# Notebook: a nanobody against a DUF317 domain protein

## The target and its site

The target was a DUF317 domain-containing protein from Micromonosporaceae, a family of actinobacteria; the sequence used may be one domain of it. The binder was a nanobody of 121 residues, numbered straight along the chain. All structures and outcomes here are computed, not measured, and may be wrong.

Target sequence: MTIGMRSARPLATADRWRPPLDYYLIRAPEAAADVEALVVEEFVRAADWTTVGLRGAVWTPSEPGWWSSAAHHRALRTDPGLRARVVPVDRAGAEATHRRLGGGPLPDETTLRDRFDDEQSFPVTTPLRLGPVEVPDGFADRRVYRVLFAGDPPTHRLPEVAAAPGRRQVGVDRFDWTLRRVGPGLAWSLDLTVLLAAAADHTVGPVLHELTSAVRRCGLLPVTTERFA

Starting nanobody: QVQLVETGGGSVQAGDSLTLSCAASERTSSFYLMGWYRQVPGKEREPVAALFVRAGFPNYADSVEGRFTISRDNAKNTMYLRMSSLKPEDTAVYYCAAYRYGVGGDDIVYWGQGTQVTVSS

Predicted starting complex, target first:
Amino acid sequence: MTIGMRSARPLATADRWRPPLDYYLIRAPEAAADVEALVVEEFVRAADWTTVGLRGAVWTPSEPGWWSSAAHHRALRTDPGLRARVVPVDRAGAEATHRRLGGGPLPDETTLRDRFDDEQSFPVTTPLRLGPVEVPDGFADRRVYRVLFAGDPPTHRLPEVAAAPGRRQVGVDRFDWTLRRVGPGLAWSLDLTVLLAAAADHTVGPVLHELTSAVRRCGLLPVTTERFA
Amino acid sequence: QVQLVETGGGSVQAGDSLTLSCAASERTSSFYLMGWYRQVPGKEREPVAALFVRAGFPNYADSVEGRFTISRDNAKNTMYLRMSSLKPEDTAVYYCAAYRYGVGGDDIVYWGQGTQVTVSS
């Protein structure tokens, strides 16, 4: 899906674009072709699109229904054994697996969100701005976002990671990003600089989601979206 | 200007525990990532444990998983590494590091001076 294909409509304060859910398969530890669970999750976003929480649900073939555990969604990032078995999929792939394993149709995202009973909250902090912020002529605002990721991409994905930096114009707004390892062996970072032509920031969420999803498809697990300007 | 000071190193026997401390001169919430590294003479520093500061999510090197625990005390601006079931292979100088987004887009890395951990068989 190309950024800007969705209609940009006048925003009321309660009527913002909402990111689609993220889906994962969890492979069985001894048989990589077997799937032991489906995971669906989303980040809770502040008004400026930074993350303030993580929530979701899990389905297993052996137990009917979807259950929610903030600890499990945390463990996808923090438990190396589990993390190694996490496979990102799109909704169609999640539904195909759900049907194959006897679950039937995958519930729609509204229904799935009703099952998100347990949430990991993240502390709210002000963005750390370490210097003067200059907004180039012709723009009203400049923002710097950092998306942090856990894990390492498989070796065969390294060329895709190396090709990840880019830039794009979406309407009158401009986006520049890089992807790099930070704290050697500790994390990966997608850095996104945004130039907004006006006070409206409706393009930010969709672009953040698209870029984060591209990195997620390379096998990295998003942890936070933070703001530094 | 940020200073990191490690304490808690020493000599112990295999199977013992130690806790290292890293006191920061600033709020730990001003960093996006903090971690512990170790270095054996003649080798490169290697990561041991990391903390995604805002999320509070730890990450551990395979060699220390299940034996080491990273934590922090925000009121004291201090990060800890609790090391248990120590092995002679854990002998190294241990460094804490903190990472901040820098002016001009470059990251800033702050290092402590290091603390020696020696584990005898």

The site on the target had a greasy center, formed by Leu148, Phe149, Ala150, Val182, Leu186, Ala187 and Val223. Around it stood several arginines (Arg74, Arg77, Arg83, Arg146, Arg180), with Glu226 as a nearby acid. In the starting model, the binder's Phe52 filled the center, Phe57 lay across the Arg74 and Arg77 side, and Asp107 formed salt bridges with target Arg146 and Arg180.

## The greasy center and its charged neighbor

Round 1 combined L33I in CDR1, P58R in CDR2 and D107T in CDR3. It was far inferior by the score, so the starting design remained the incumbent. Asp107 had bridged target Arg146 and Arg180; Thr107 kept only a hydrogen bond to Arg146. Ile33 traded target Ala187 for Leu148 and Val182, while Arg58 nearly lost Pro58's contact with Thr78. The missing negative charge beside two arginines probably mattered, though the three mutations were not separated.

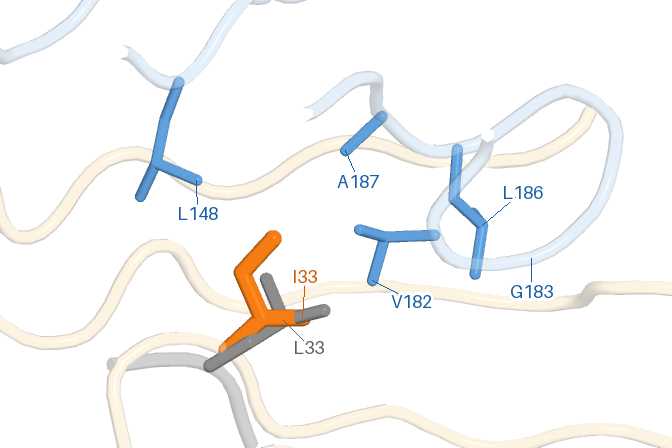
L33I, with the old side chain in gray, the new one in orange and target residues including Leu148, Val182 and Ala187 in blue. The close-ups each come from a single predicted structure, whose polar contacts are dashed; the text follows the consensus of the predictions, so the two can differ.

Round 2 carried A50M + F52H in CDR2 and R100M in CDR3. The prediction put it far behind, and the incumbent stayed. Phe52 had packed against target Leu148, Phe149, Ala150, Ala187 and Val223. His52 kept only Leu148 from that set, adding contact with Thr224 and hydrogen bonds to Thr224 and Glu226. Met50 still met Leu186, and Met100 still met Leu128 and Leu130. A likely reason is that a polar ring suits this greasy pocket less well than Phe.

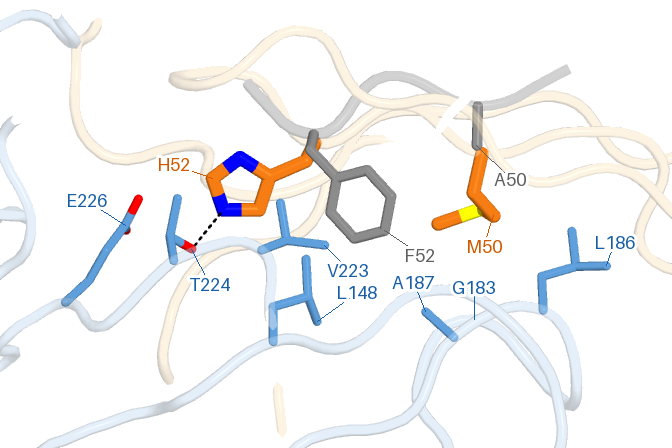
F52H and A50M, drawn with target residues including Leu148, Leu186, Val223 and Glu226.

## The CDR2 tip and the CDR3 stem

Round 3 paired F57L in CDR2 with Y99A in CDR3. It scored about level with the incumbent, which was kept. Leu57 held target Arg77, Thr78 and Val223 but gave up Arg74, Gln120 and Phe122. Ala99 all but lost Tyr99's contact with Gly183. Tyr32 and Tyr37 gained hydrogen bonds to the target's backbone, which may have offset the smaller side chains.

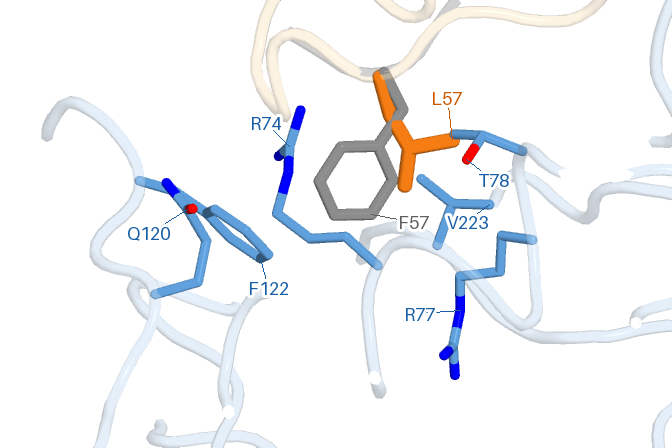
F57L, drawn with target residues including Arg74, Arg77, Phe122 and Val223.

Round 4 brought together L33S, G56L in CDR2 and G102T in CDR3. No real difference was predicted, and the incumbent stayed. Leu56 kept the backbone hydrogen bond to target Arg74 and added packing on Phe122 and Pro123. Ser33 lost Leu33's contact with Ala187, and residue 102 hardly met the target either way. The whole binder also shifted in the model, so the even result can't be assigned to any one contact.

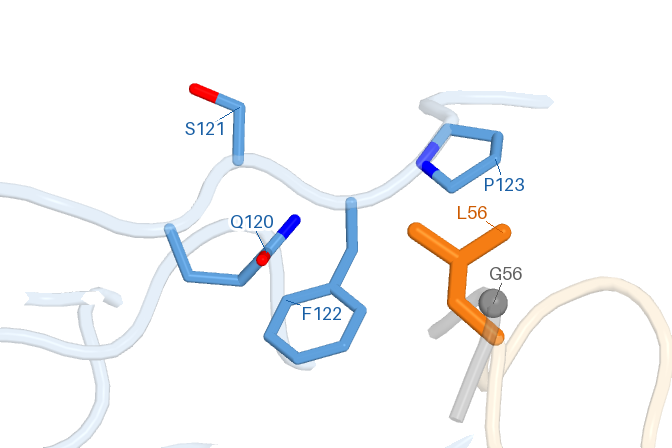
G56L, drawn with target residues Gln120, Ser121, Phe122 and Pro123.

Round 5 joined S30N in CDR1 to Y99R + Y101F in CDR3. It too came out about even, and the incumbent was retained. Phe101 kept all of Tyr101's packing, on target Val144, Arg146 and Phe228, which suggests the hydroxyl contributed little there. Arg99 left Gly183 for Val182 and hydrogen-bonded to that residue's backbone, but its positive charge lay close to Arg180. Position 30 was marginal before and after.

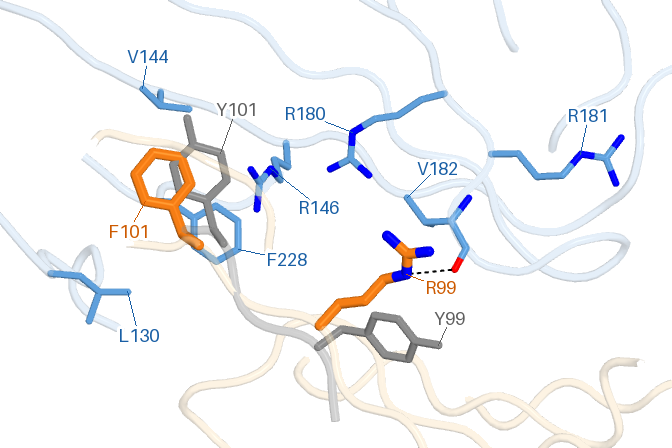
Y101F and Y99R, drawn with target residues including Val144, Arg146, Arg180 and Phe228.

Round 6 tested R54Y + F57N, both in CDR2. This pair was expected to hurt badly, and the incumbent stood. Arg54 had hydrogen-bonded to the target's backbone at Thr51 and Pro123 and had lain against Glu226; Tyr54 kept the Glu226 contact and met Thr125, without those hydrogen bonds. Asn57 gained a hydrogen bond to Arg74 but kept only Thr78 and Val223 from Phe57's packing. Small, polar Asn probably covered this surface poorly, though Tyr54 may share the blame.

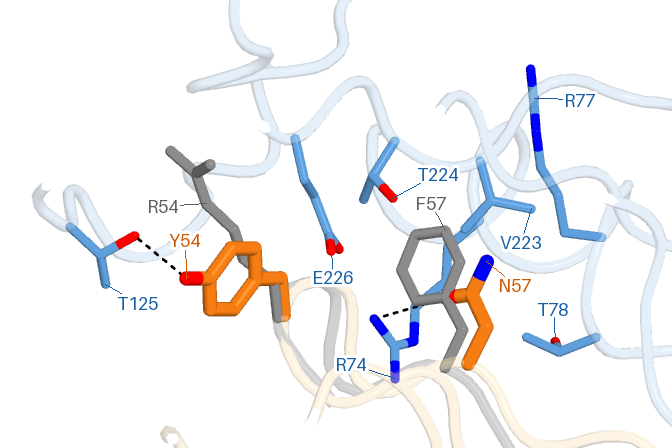
R54Y and F57N, drawn with target residues including Arg74, Thr125, Val223 and Glu226.

Round 7 made F57I in CDR2 and Y99F in CDR3. It came out ahead in the prediction, by a plain margin, and became the incumbent. Ile57 packed on target Arg74, Arg77 and Val223, a smaller set than Phe57 had reached. Phe99 kept Gly183 and added Pro184, while Tyr60 gained contact with Thr78. Both new side chains were purely nonpolar, which may suit these surfaces, but the pair was never split.

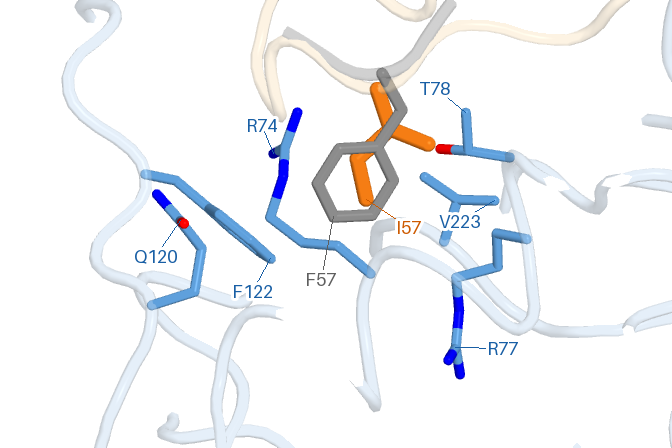
F57I, drawn with target residues including Arg74, Arg77, Phe122 and Val223.

## CDR3 beside Arg180, and CDR1

Round 8 put F99G + G105T, both in CDR3, onto the new incumbent. It fell far behind by the score, and the incumbent was kept. Gly99 had no steady contact with the target, where Phe99 had met Gly183 and Pro184. Thr105 preserved the backbone hydrogen bond to Arg180. Losing the nonpolar ring at 99 is a plausible cause, but the added bulk at 105 can't be ruled out.

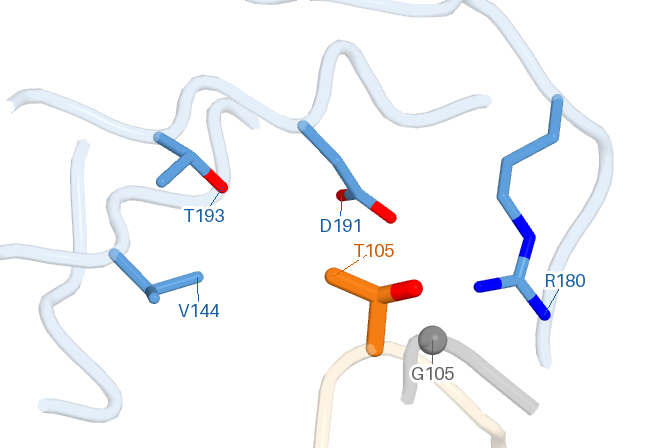
G105T, drawn with target residues Val144, Arg180, Asp191 and Thr193.

Round 9 combined Y32R + L33Y in CDR1 with G105T again. The predicted loss was large, and the incumbent remained. Tyr32 had packed on target Arg146, Leu148, Val182 and Phe228 and hydrogen-bonded to Arg146. Arg32 dropped all of these for a salt bridge with Glu226 and a hydrogen bond to the backbone of Thr126. Tyr33 moved from Ala187 to Leu148 and Val182. One inference is that a charged side chain could not replace Tyr32's ring against this mostly greasy surface.

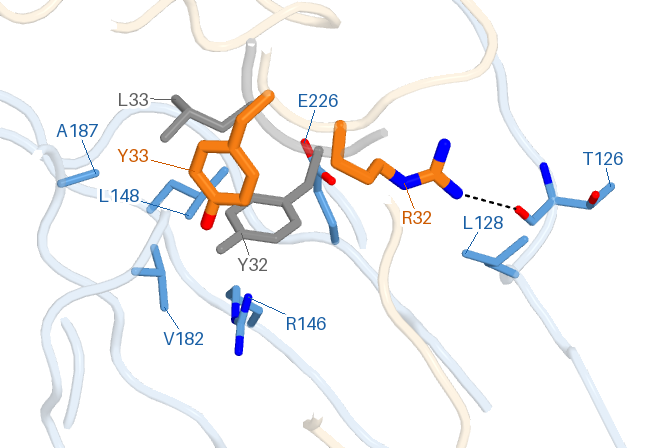
Y32R and L33Y, drawn with target residues including Arg146, Leu148, Val182 and Glu226.

Round 10 carried S29R in CDR1 with V103S + D107N in CDR3. It was inferior by the score, and the incumbent held. Asn107 kept a hydrogen bond to target Arg146 but lost the salt bridges to Arg146 and Arg180. Residues 29 and 103 had little contact before or after. Here again, the lost negative charge is the likeliest explanation.

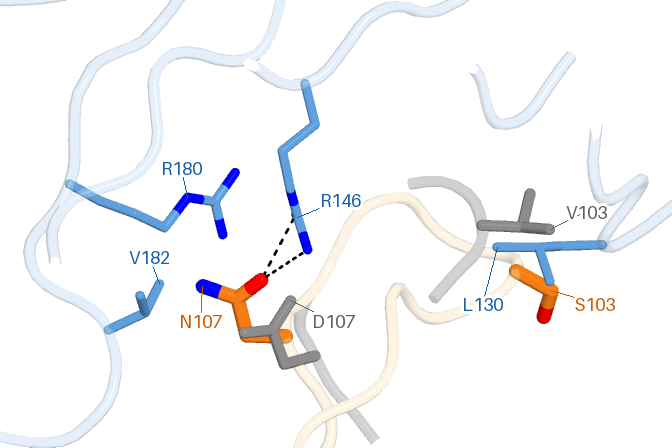
D107N and V103S, drawn with target residues Leu130, Arg146, Arg180 and Val182.

Round 11 joined F99H and G105R in CDR3. The prediction placed it behind, so the incumbent carried on. His99 kept target Gly183 but lost Pro184. Arg105 retained the backbone hydrogen bond to Arg180 and added one to Thr193. His is more polar than Phe, which may have cost something at 99; the extra bond at 105 did not make up the difference.

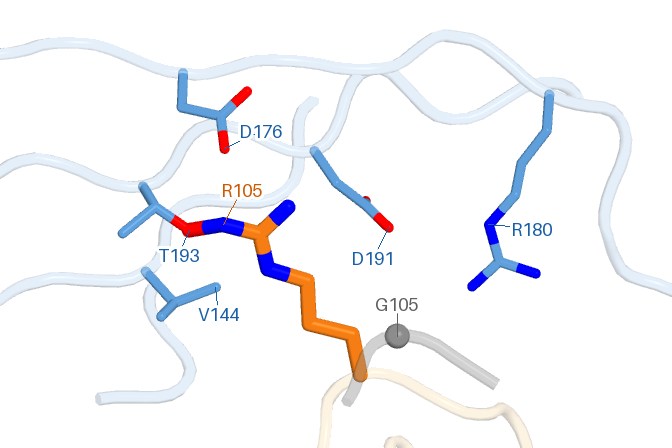
G105R, drawn with target residues including Val144, Arg180, Asp191 and Thr193.

## The center again, and the edges of CDR3

Round 12 united F52L in CDR2 with F99L + D106E in CDR3. It was expected to hurt, and the incumbent was unchanged. Leu52 held target Leu148 and Val223 but lost Phe149, Ala150 and Ala187. Leu99 kept Pro184 without Gly183, and residue 106 was peripheral throughout. Leu is greasy but smaller than Phe, so it probably filled the center less completely.

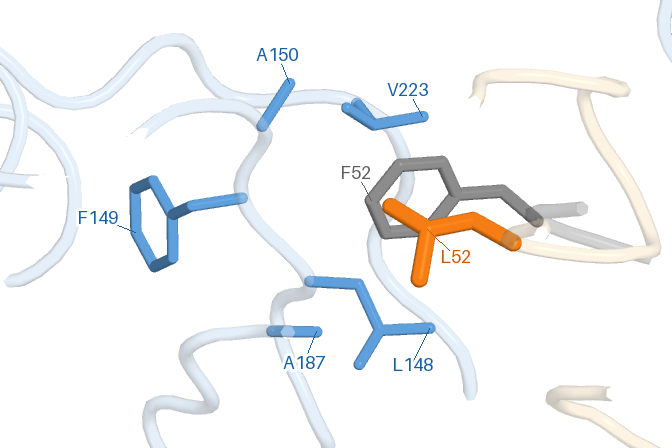
F52L, drawn with target residues Leu148, Phe149, Ala150, Ala187 and Val223.

Round 13 paired G56L in CDR2 with G105F in CDR3. The score put it far below the incumbent, which stayed. Both residues kept their backbone hydrogen bonds, to target Arg74 and Arg180, and Phe105 even added packing on Val144. Tyr60 lost Thr78, but the contacts do not account for so large a drop.

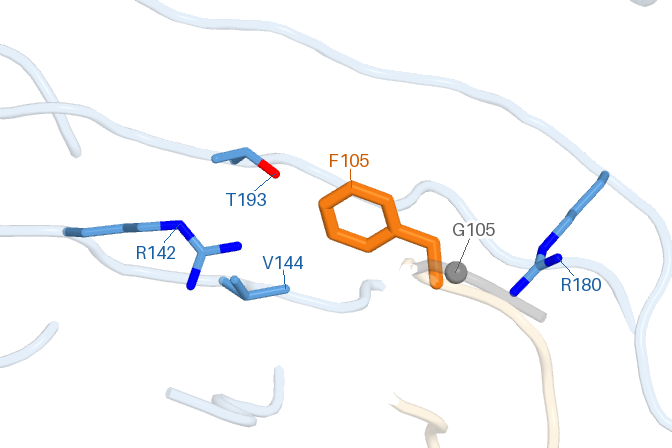
G105F, drawn with target residues Arg142, Val144, Arg180 and Thr193.

Round 14 tested L33F in CDR1 with Y101W in CDR3. It came out behind, and the incumbent was kept. Phe33 held target Ala187 and added Gly183 and Leu186. Trp101 kept Arg146 and Phe228 but lost Val144. The larger ring may have fitted less well at 101, though the gains at 33 leave the result only partly explained.

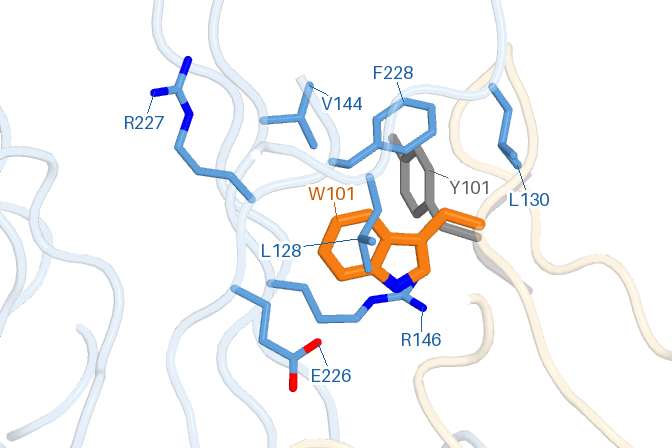
Y101W, drawn with target residues including Val144, Arg146, Glu226 and Phe228.

Round 15 combined N59T in CDR2 with V103S + G105V in CDR3. It was superior by the score, again plainly, and became the incumbent. Thr59 kept its hydrogen bond to target Arg83, exchanged one to the backbone of Leu186 for one to the backbone of Arg77, and packed on Leu186. Val105 preserved the backbone hydrogen bond to Arg180, and Ser103 made no steady contact. Thr's mix of polar and nonpolar groups may suit position 59, but the three mutations were not separated.

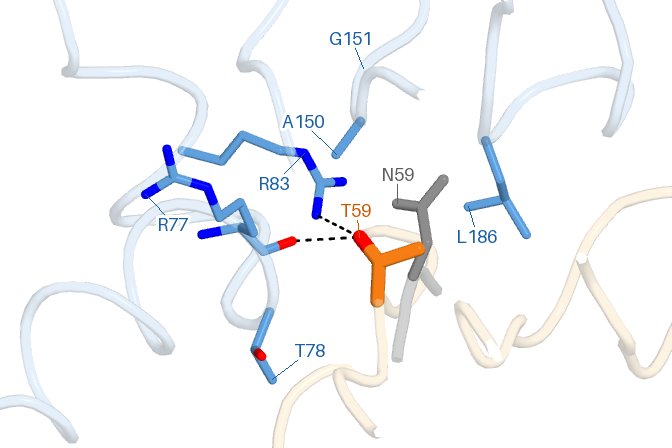
N59T, drawn with target residues including Arg77, Thr78, Arg83 and Leu186.

## The final interface

The round 15 design was the best overall, carrying F57I + Y99F + N59T + V103S + G105V relative to the start. It was predicted to be better than the starting nanobody, with a confidently modelled interface.

Final nanobody: QVQLVETGGGSVQAGDSLTLSCAASERTSSFYLMGWYRQVPGKEREPVAALFVRAGIPTYADSVEGRFTISRDNAKNTMYLRMSSLKPEDTAVYYCAAFRYGSGVDDIVYWGQGTQVTVSS

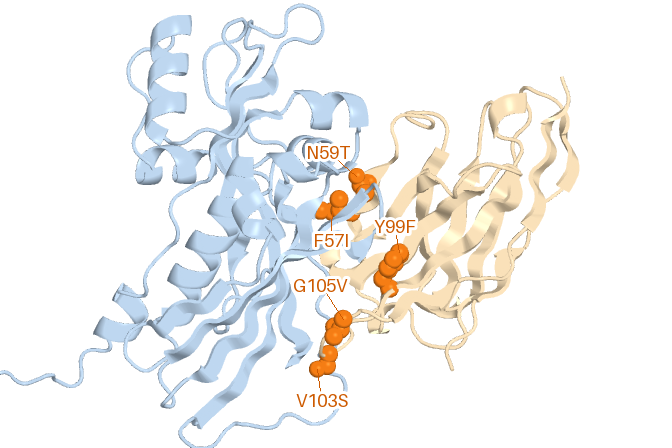
The whole final complex, with the target in pale blue, the binder in pale orange and the side chains that differ from the start as orange spheres.

## What this target wants from a binder

The predictions favored a large nonpolar ring at position 52, against the target's Leu148, Phe149, Ala150, Ala187 and Val223; His and Leu there both accompanied losses. They favored an acid at 107, facing Arg146 and Arg180, since Thr and Asn each came with a worse result. Tyr32 and Arg54 also looked worth keeping, though each was changed only once, and in company.

Position 57 seemed to want a nonpolar side chain: Ile was in a winning set, Leu in an even one and Asn in a losing one. At 99, Phe looked best, while Gly, His and Leu all appeared in sets that fell behind it. Tyr or Phe served at 101, and Trp was less promising. Thr59 could reach Arg83 and the backbone of Arg77 while touching Leu186.

Position 105 called for caution: Val was in a winning set, but Thr, Arg and Phe were all in losing ones, even though the backbone hydrogen bond to Arg180 survived every time. The predictions therefore favored filling the greasy center, keeping the acid beside the arginines, and not counting a new polar contact as a gain if it costs nonpolar cover. Because every round changed several residues at once, the credit given to any single position remains tentative.